# Mutating a nanobody against a Neobacillus DUF4298 protein

The target, a DUF4298 domain-containing protein from Neobacillus, or possibly one domain of it: MEQIIQFDNQLMEKILILEEECQKLSEQFKLQFQTEFQQGQSLSIDVVRLRKGKEASSDDLFEEDYESFIEIGLEHDGEYFPNGYIPLWKCKCEWLQKTGYLTCREIDDIKKTLTALLNEMVEDYGQETP

The starting nanobody: QVQLVESGGGLVQTGDSLRLSCAASGRTDSINVMGWFRQAPGKERELVAAINRFGTRSYYADFAKGRFTISRDNAKNMLYLRMSSLKPEDTAVYYCAASTGPGRRFSVENIDYWGQGTQVTVSS

Structure prediction before any mutation:
């Protein structure tokens, strides 16, 4: 992740666009890969926004302890099996200064990462059921 | 570099409760999934419970369901396992475990960091 110390409207717009593009990508990949899993298995891919462990919105993206990430998992028999995440943006207060951390991955790199994760999940779960 | 240190093990009687703790230190921001494994004498290490990075979702092995509760406090870098209704079959060394990186099933081969283990002994 790239460290950022200058917080302006251009950065805000860049983060908002990134989070929106990742949400659209997450929805596309969910639809594409759901058919690789068995009945009763529910794929979850979403952009999650948290601040201090609580749900947050994009209005909070410059607030201390805000973070956003793509979360990937599989629900089966009412349980969530946590598989991973892809960090997008994080805002922290370090050395009495606000510091941001932005993903260095472009959208195509995020696609490759999601594809690799999802193919591994399909191999682990999608082949085991008669 | 992440260090995991378990505590809270001991000798208890059947039906007792016990709470295990695991303190994480070092590069704790790199940790994704945490969990507990156990190993009884002469047996392979097996998953007990796992919890996601944010402490909001968890998984339990069948033998642990309804008796054990995993929880995580990221502000304190602590992982917990509360065990109730303990049985002699629960006698084992319990290990704190952590993985880094995305997209991995939480299993022995994918664990990046292990604690030293804490002994739990449940007498009849």
């Amino acid at each position: 992740m790239e460290q950022i110390i200058q917080f302006d409207n251009q950065l805000m717009e860049k983060i908002l666009i990134l989070e929106e593009e990742c949400q659209k990508l997450s929805e596309q990949f969910k639809l594409q890969f759901q058919t690789e899993f068995q009945q009763g298995q529910s794929l979850s891919i979403d952009v999650v926004r948290l601040r201090k462990g609580k749900e947050a919105s994009s209005d909070d993206l410059f607030e201390e302890d805000y973070e956003s990430f793509i979360e990937i998992g599989l629900e089966h028999d009412g349980e969530y099996f946590p598989n991973g995440y892809i960090p997008l943006w994080k805002c922290k207060c370090e050395w009495l200064q606000k510091t941001g951390y932005l993903t260095c991955r472009e959208i195509d790199d995020i696609k490759k990462t999601l594809t690799a994760l999802l193919n591994e999940m399909v191999e682990d779960y999608g082949q085991e059921t008669p | 570099q992440v260090q995991l240190v378990e505590s809270g093990g001991g000798l208890v009687q059947t039906g007792d409760s016990l709470r295990l703790s695991c303190a994480a230190s070092g590069r704790t921001d790199s940790i994704n999934v945490m969990g507990w494994f156990r190993q009884a004498p002469g047996k392979e290490r097996e998953l007990v419970a796992a919890i996601n990075r944010f402490g909001t979702r968890s998984y339990y092995a069948d033998f642990a369901k309804g008796r054990f509760t995993i929880s995580r406090d990221n502000a304190k870098n602590m992982l917990y396992l509360r065990m109730s209704s303990l049985k002699p079959e629960d006698t084992a060394v319990y290990y704190c475990a952590a993985s880094t990186g995305p997209g991995r099933r939480f299993s022995v081969e994918n664990i990046d960091y292990w604690g030293q283990g804490t002994q739990v002994t449940v007498s009849s």

The target site had two parts. Its strands presented hydrophobic L50 and F69, the stretch from E79 to Y85, and scattered charges. Its helical part ran from L117 to E128 and included three acidic residues.

Every structure and outcome here was computed rather than measured, and may not reflect real binding. Numbering is sequential along each chain, without an antibody scheme, and "the parent" means the best design at the time.

## Round 1: R to W at position 57

The starting nanobody had no reliable pose, so its CDR2 residue R57 had no assignable partners. Incorporating tryptophan was predicted to reduce affinity. The variant could not be placed reliably either, leaving no contacts to explain the loss, and the starting design remained the parent.

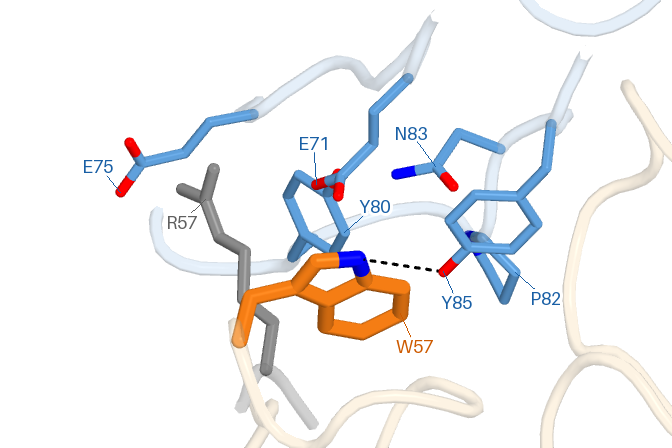
R to W at position 57, with the old side chain gray, the new one orange, and target residues including E75, Y80 and P82 blue. Only one of the repeated predictions is pictured each time, with dashes for its possible hydrogen bonds; some don't hold up in repeat predictions, and the text doesn't count them.

## Round 2: P to Q at position 102

The binder's P102, in CDR3, likewise had no defined contacts. Computationally, the nanobody carrying glutamine bound far more favorably than the parent, and replaced it.

A definite pose emerged, with Q102 lying against target G84 and Y85 and hydrogen-bonding to the Y85 backbone. A flexible side chain ending in an amide probably suited this exposed main chain, to which proline could donate no hydrogen bond.

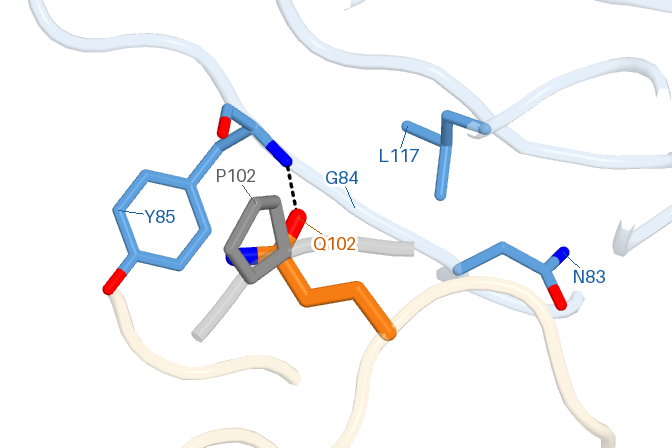
P to Q at position 102, with target N83, G84, Y85 and L117.

## Round 3: G to N at position 103

The binder's neighboring G103 shared a backbone-to-backbone hydrogen bond with target N83. Once asparagine was introduced, the predicted interaction weakened, so glycine stayed.

N103 instead contacted target L117 and M121 and hydrogen-bonded to the L117 backbone. The pose shifted, breaking salt bridges from binder K65 and R104 to target E79 and E120, respectively. Accommodating a side chain seemed to draw this position away from the strand.

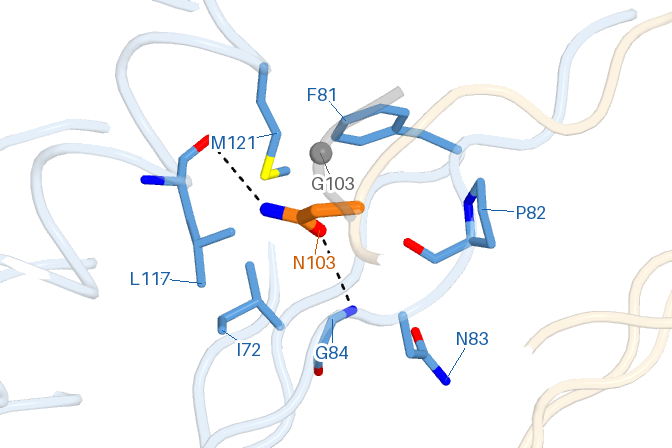
G to N at position 103, with target residues including N83, L117 and M121.

## Round 4: Q to I at position 102

The parent's Q102 touched target G84 and Y85 and bonded to the latter's backbone. Incorporating isoleucine reduced predicted affinity sharply, and the mutation was dropped.

I102 met target L117 in an altered pose, and binder R105 lost its salt bridge to target D124. Like proline, isoleucine has no polar side-chain group, which suggested that glutamine's amide helped position the loop.

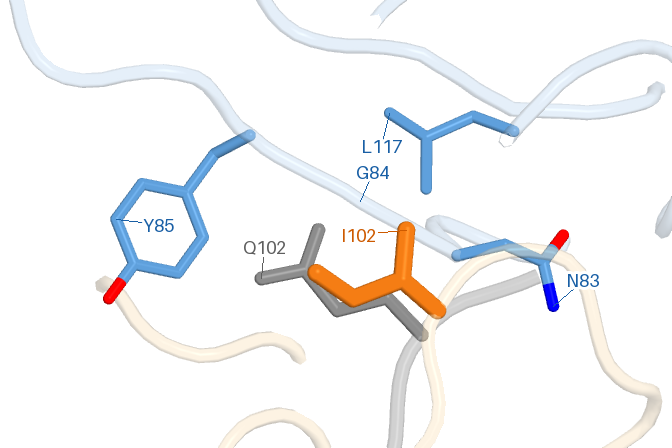
Q to I at position 102, with target N83, G84, Y85 and L117.

## Round 5: R to H at position 53

In CDR2, R53 rested against target Y85 and hydrogen-bonded to it. In the model, the histidine variant bound comparably to the parent, which was retained. H53 reproduced both contacts, so arginine's length and full charge were apparently dispensable in this pose.

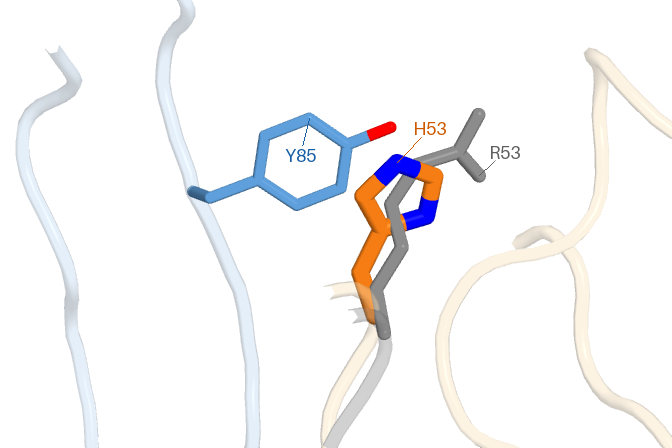
R to H at position 53, with target Y85.

## Round 6: F to I at position 54

The binder's F54, also in CDR2, lay against target L50, E67, F69 and Y85. With isoleucine in its place, the modelled interaction was undermined, and the parent stood.

I54 kept only the L50 and F69 contacts. Binder T56 also left target L50, while binder R53 approached the similarly charged target K90. The contacts did not establish which of these changes, if any, caused the loss.

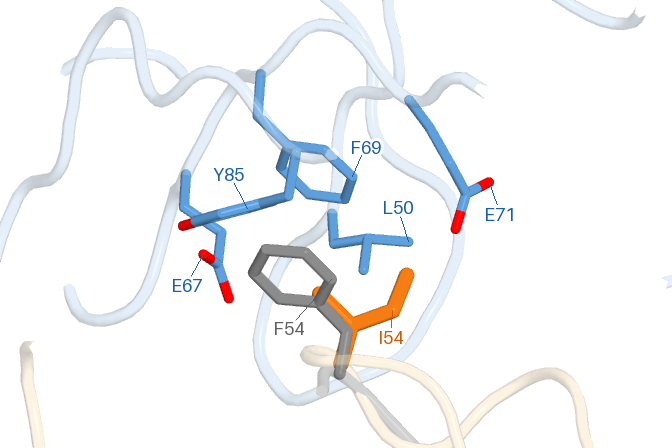
F to I at position 54, with target L50, E67, F69, E71 and Y85.

## Round 7: V to I at position 33

V33, in CDR1, only grazed target P82. Incorporating isoleucine was predicted to boost affinity, and it joined Q102 in the new parent.

I33 reached target F81 and N83, and binder N110 gained a hydrogen bond to target D124. The extra carbon plausibly filled space along the strand while preserving valine's branched, hydrophobic character.

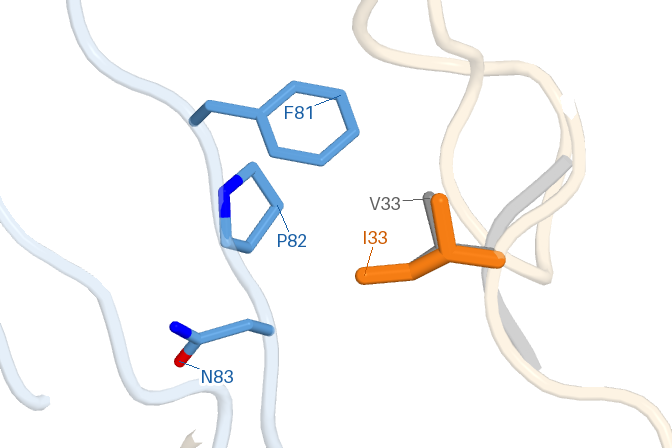
V to I at position 33, with target F81, P82 and N83.

## Round 8: G to L at position 103

The binder's G103 still made its main-chain hydrogen bond to target N83. Computationally, the leucine variant bound much less favorably than the parent and was discarded. It had no dependable pose to inspect, although the result fitted the idea that there was little room for a side chain here.

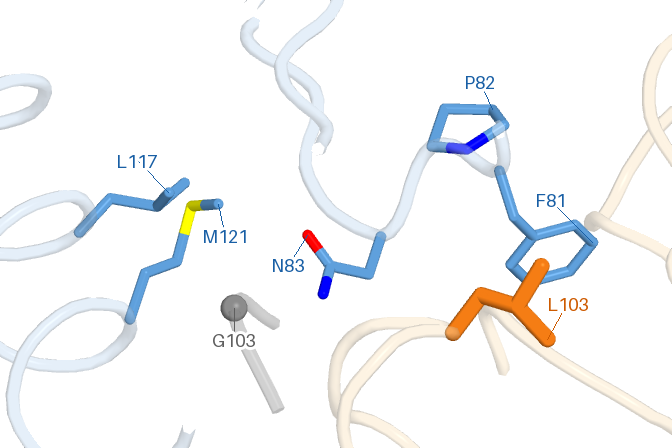
G to L at position 103, with the variant laid onto the earlier design's pose and target residues including N83, L117 and M121.

## Round 9: R to K at position 105

R105, in CDR3, lay against target D124 and Y125, engaging D124 through a salt bridge and hydrogen bonds involving each residue's backbone. Once lysine was substituted, the predicted interaction was essentially preserved, and the parent was kept.

K105 maintained the packing and hydrogen bonds but formed its salt bridge with target E128, while binder R104 lost its bridge to D124. Either long, positive side chain appeared to suit this acidic helix.

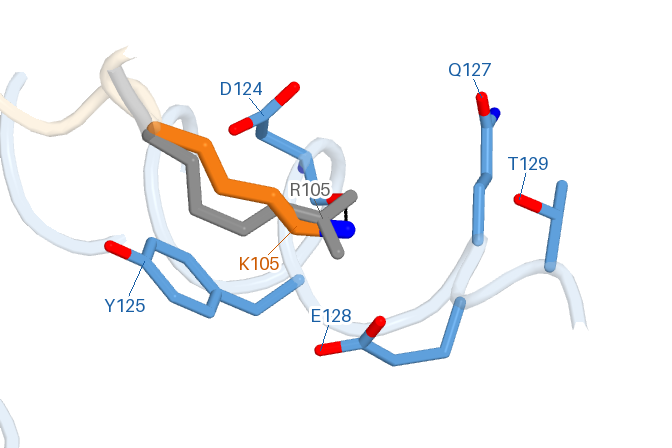
R to K at position 105, with target residues including D124, Y125 and E128.

## Round 10: G to I at position 103

This mutation again replaced the binder glycine paired with the backbone of target N83. Incorporating isoleucine lowered computed affinity greatly, so G103 remained.

I103 touched target N83, G84, L117 and M121, but the backbone bond disappeared and the nanobody moved. New CDR2 hydrogen bonds to target E71 and S44 evidently did not compensate. Polar and hydrophobic replacements had both fared poorly, pointing to a need for glycine's small size or backbone freedom.

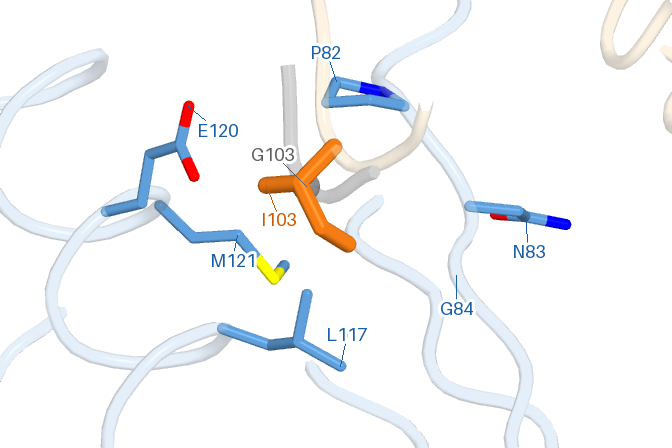
G to I at position 103, with target residues including N83, G84, L117 and M121.

## Round 11: N to W at position 32

In CDR1, N32 hydrogen-bonded to the backbone of target N83. In the prediction, the binder carrying tryptophan bound far less favorably than the parent and was set aside.

W32 spread across target N83, G84 and Y85 without that bond. The pose changed, and binder R104 lost its packing and salt bridge with target D124. The broad ring was probably a poor substitute for a well-placed polar contact.

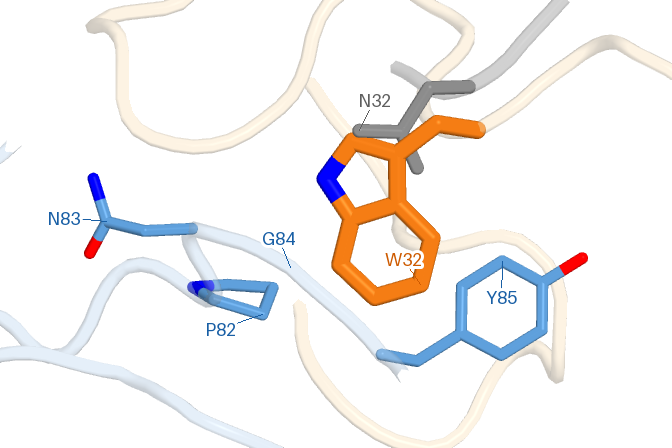
N to W at position 32, with target P82, N83, G84 and Y85.

## Round 12: R to F at position 105

The parent's R105 combined packing against target D124 and Y125 with hydrogen bonds and a salt bridge to D124. Once phenylalanine was introduced, the modelled interaction was severely weakened, and arginine stayed.

F105 retained the Y125 contact and the hydrogen bond from its own backbone to D124, but lost the side-chain polar interactions. Given the tolerance for lysine, the missing positive charge was a likely cause.

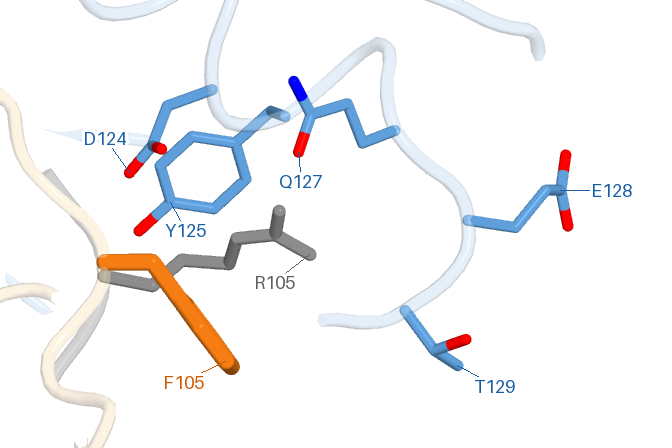
R to F at position 105, with target residues including D124, Y125 and E128.

## Round 13: N to S at position 32

The binder's N32 reached the main chain of target N83 with its amide. Incorporating serine was predicted to cut affinity substantially, and the parent was unchanged.

S32 found no consistent partner, and in the shifted pose binder I33, A50 and N52 all left target F81. Serine was probably too short to make asparagine's hydrogen bond, which the much larger tryptophan had also lost.

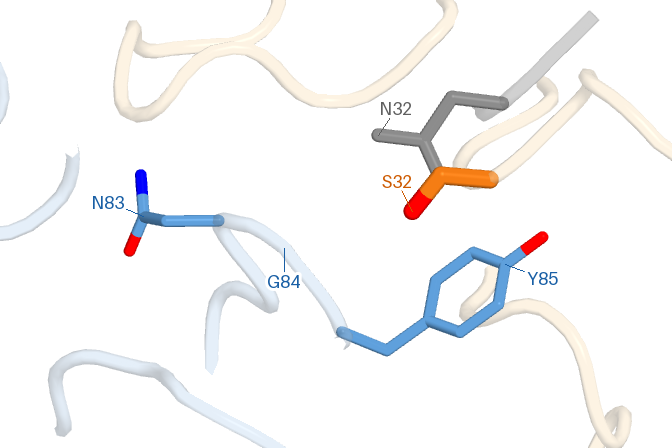
N to S at position 32, with target N83, G84 and Y85.

## Round 14: F to P at position 54

The ring of binder F54 contacted target L50, E67, F69 and Y85. Computationally, the proline variant bound more favorably than the parent and was carried forward.

P54 sat against target L50, F69 and E71 in a rearranged pose. Binder D29 gained a salt bridge to target K92, and binder N32 and I33 met target Y85 and P82, respectively, although contacts with target F81 were lost. Isoleucine at 54 had also given up E67 and Y85, with the opposite outcome, so proline may have helped by constraining CDR2 and reseating the nanobody.

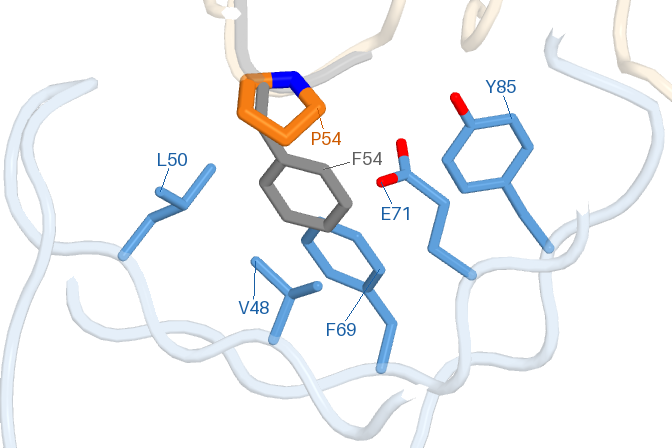
F to P at position 54, with the old binder laid onto the new pose and target residues including L50, F69 and E71.

## Round 15: R to S at position 105

Binder R105 now formed salt bridges with both target D124 and E128, while still touching Y125. Once serine was substituted, the predicted interaction weakened, and the mutation was not kept.

S105 still hydrogen-bonded to D124 and contacted Y125, but made neither salt bridge. Hydrogen bonding alone apparently could not replace the charge.

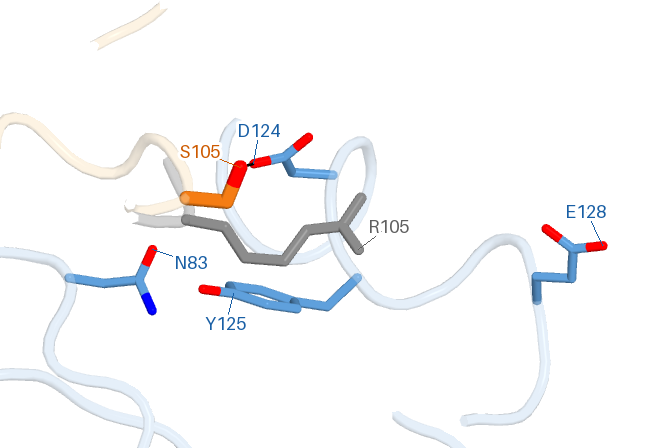
R to S at position 105, with target N83, D124, Y125 and E128.

## The resulting design and what the target favored

The best design combined P to Q at position 102, V to I at position 33 and F to P at position 54. It had a confidently modelled interface and was predicted to bind far better than the start.

Its sequence: QVQLVESGGGLVQTGDSLRLSCAASGRTDSINIMGWFRQAPGKERELVAAINRPGTRSYYADFAKGRFTISRDNAKNMLYLRMSSLKPEDTAVYYCAASTGQGRRFSVENIDYWGQGTQVTVSS

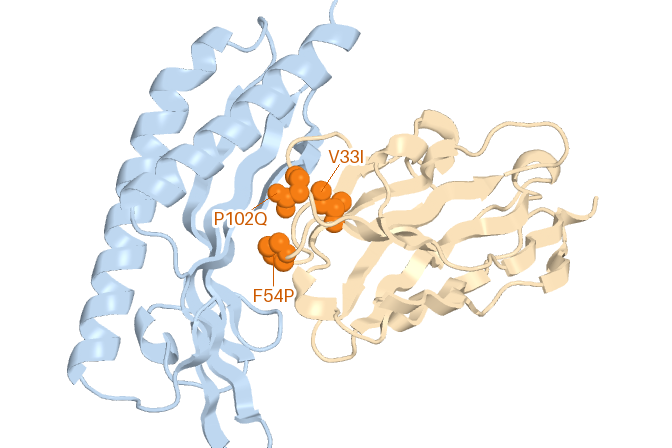
The final complex, with the target pale blue, the binder pale orange and side chains differing from the start as orange spheres.

The predictions favored a CDR3 that engaged both strand and helix. Binder Q102 and G103 ended up paired with the backbone of target N83, with glutamine preferred over proline or isoleucine at 102, and glycine over every replacement tried at 103. Position 105 called for arginine or lysine facing target D124 and E128, rather than a neutral residue. Binder R104, R57 and K65 added salt bridges to target E120, E75 and E79, respectively, though their contributions in this pose were untested.

Along the strands, the predictions favored asparagine at binder position 32, hydrophobic isoleucine at 33 and rigid proline at 54, facing target L50 and F69. Position 53 accepted arginine or histidine against target Y85 in the pose tested. The changes to avoid were serine or tryptophan at 32, isoleucine at 54, and added bulk that bought packing at the cost of hydrogen bonds to the target's backbone.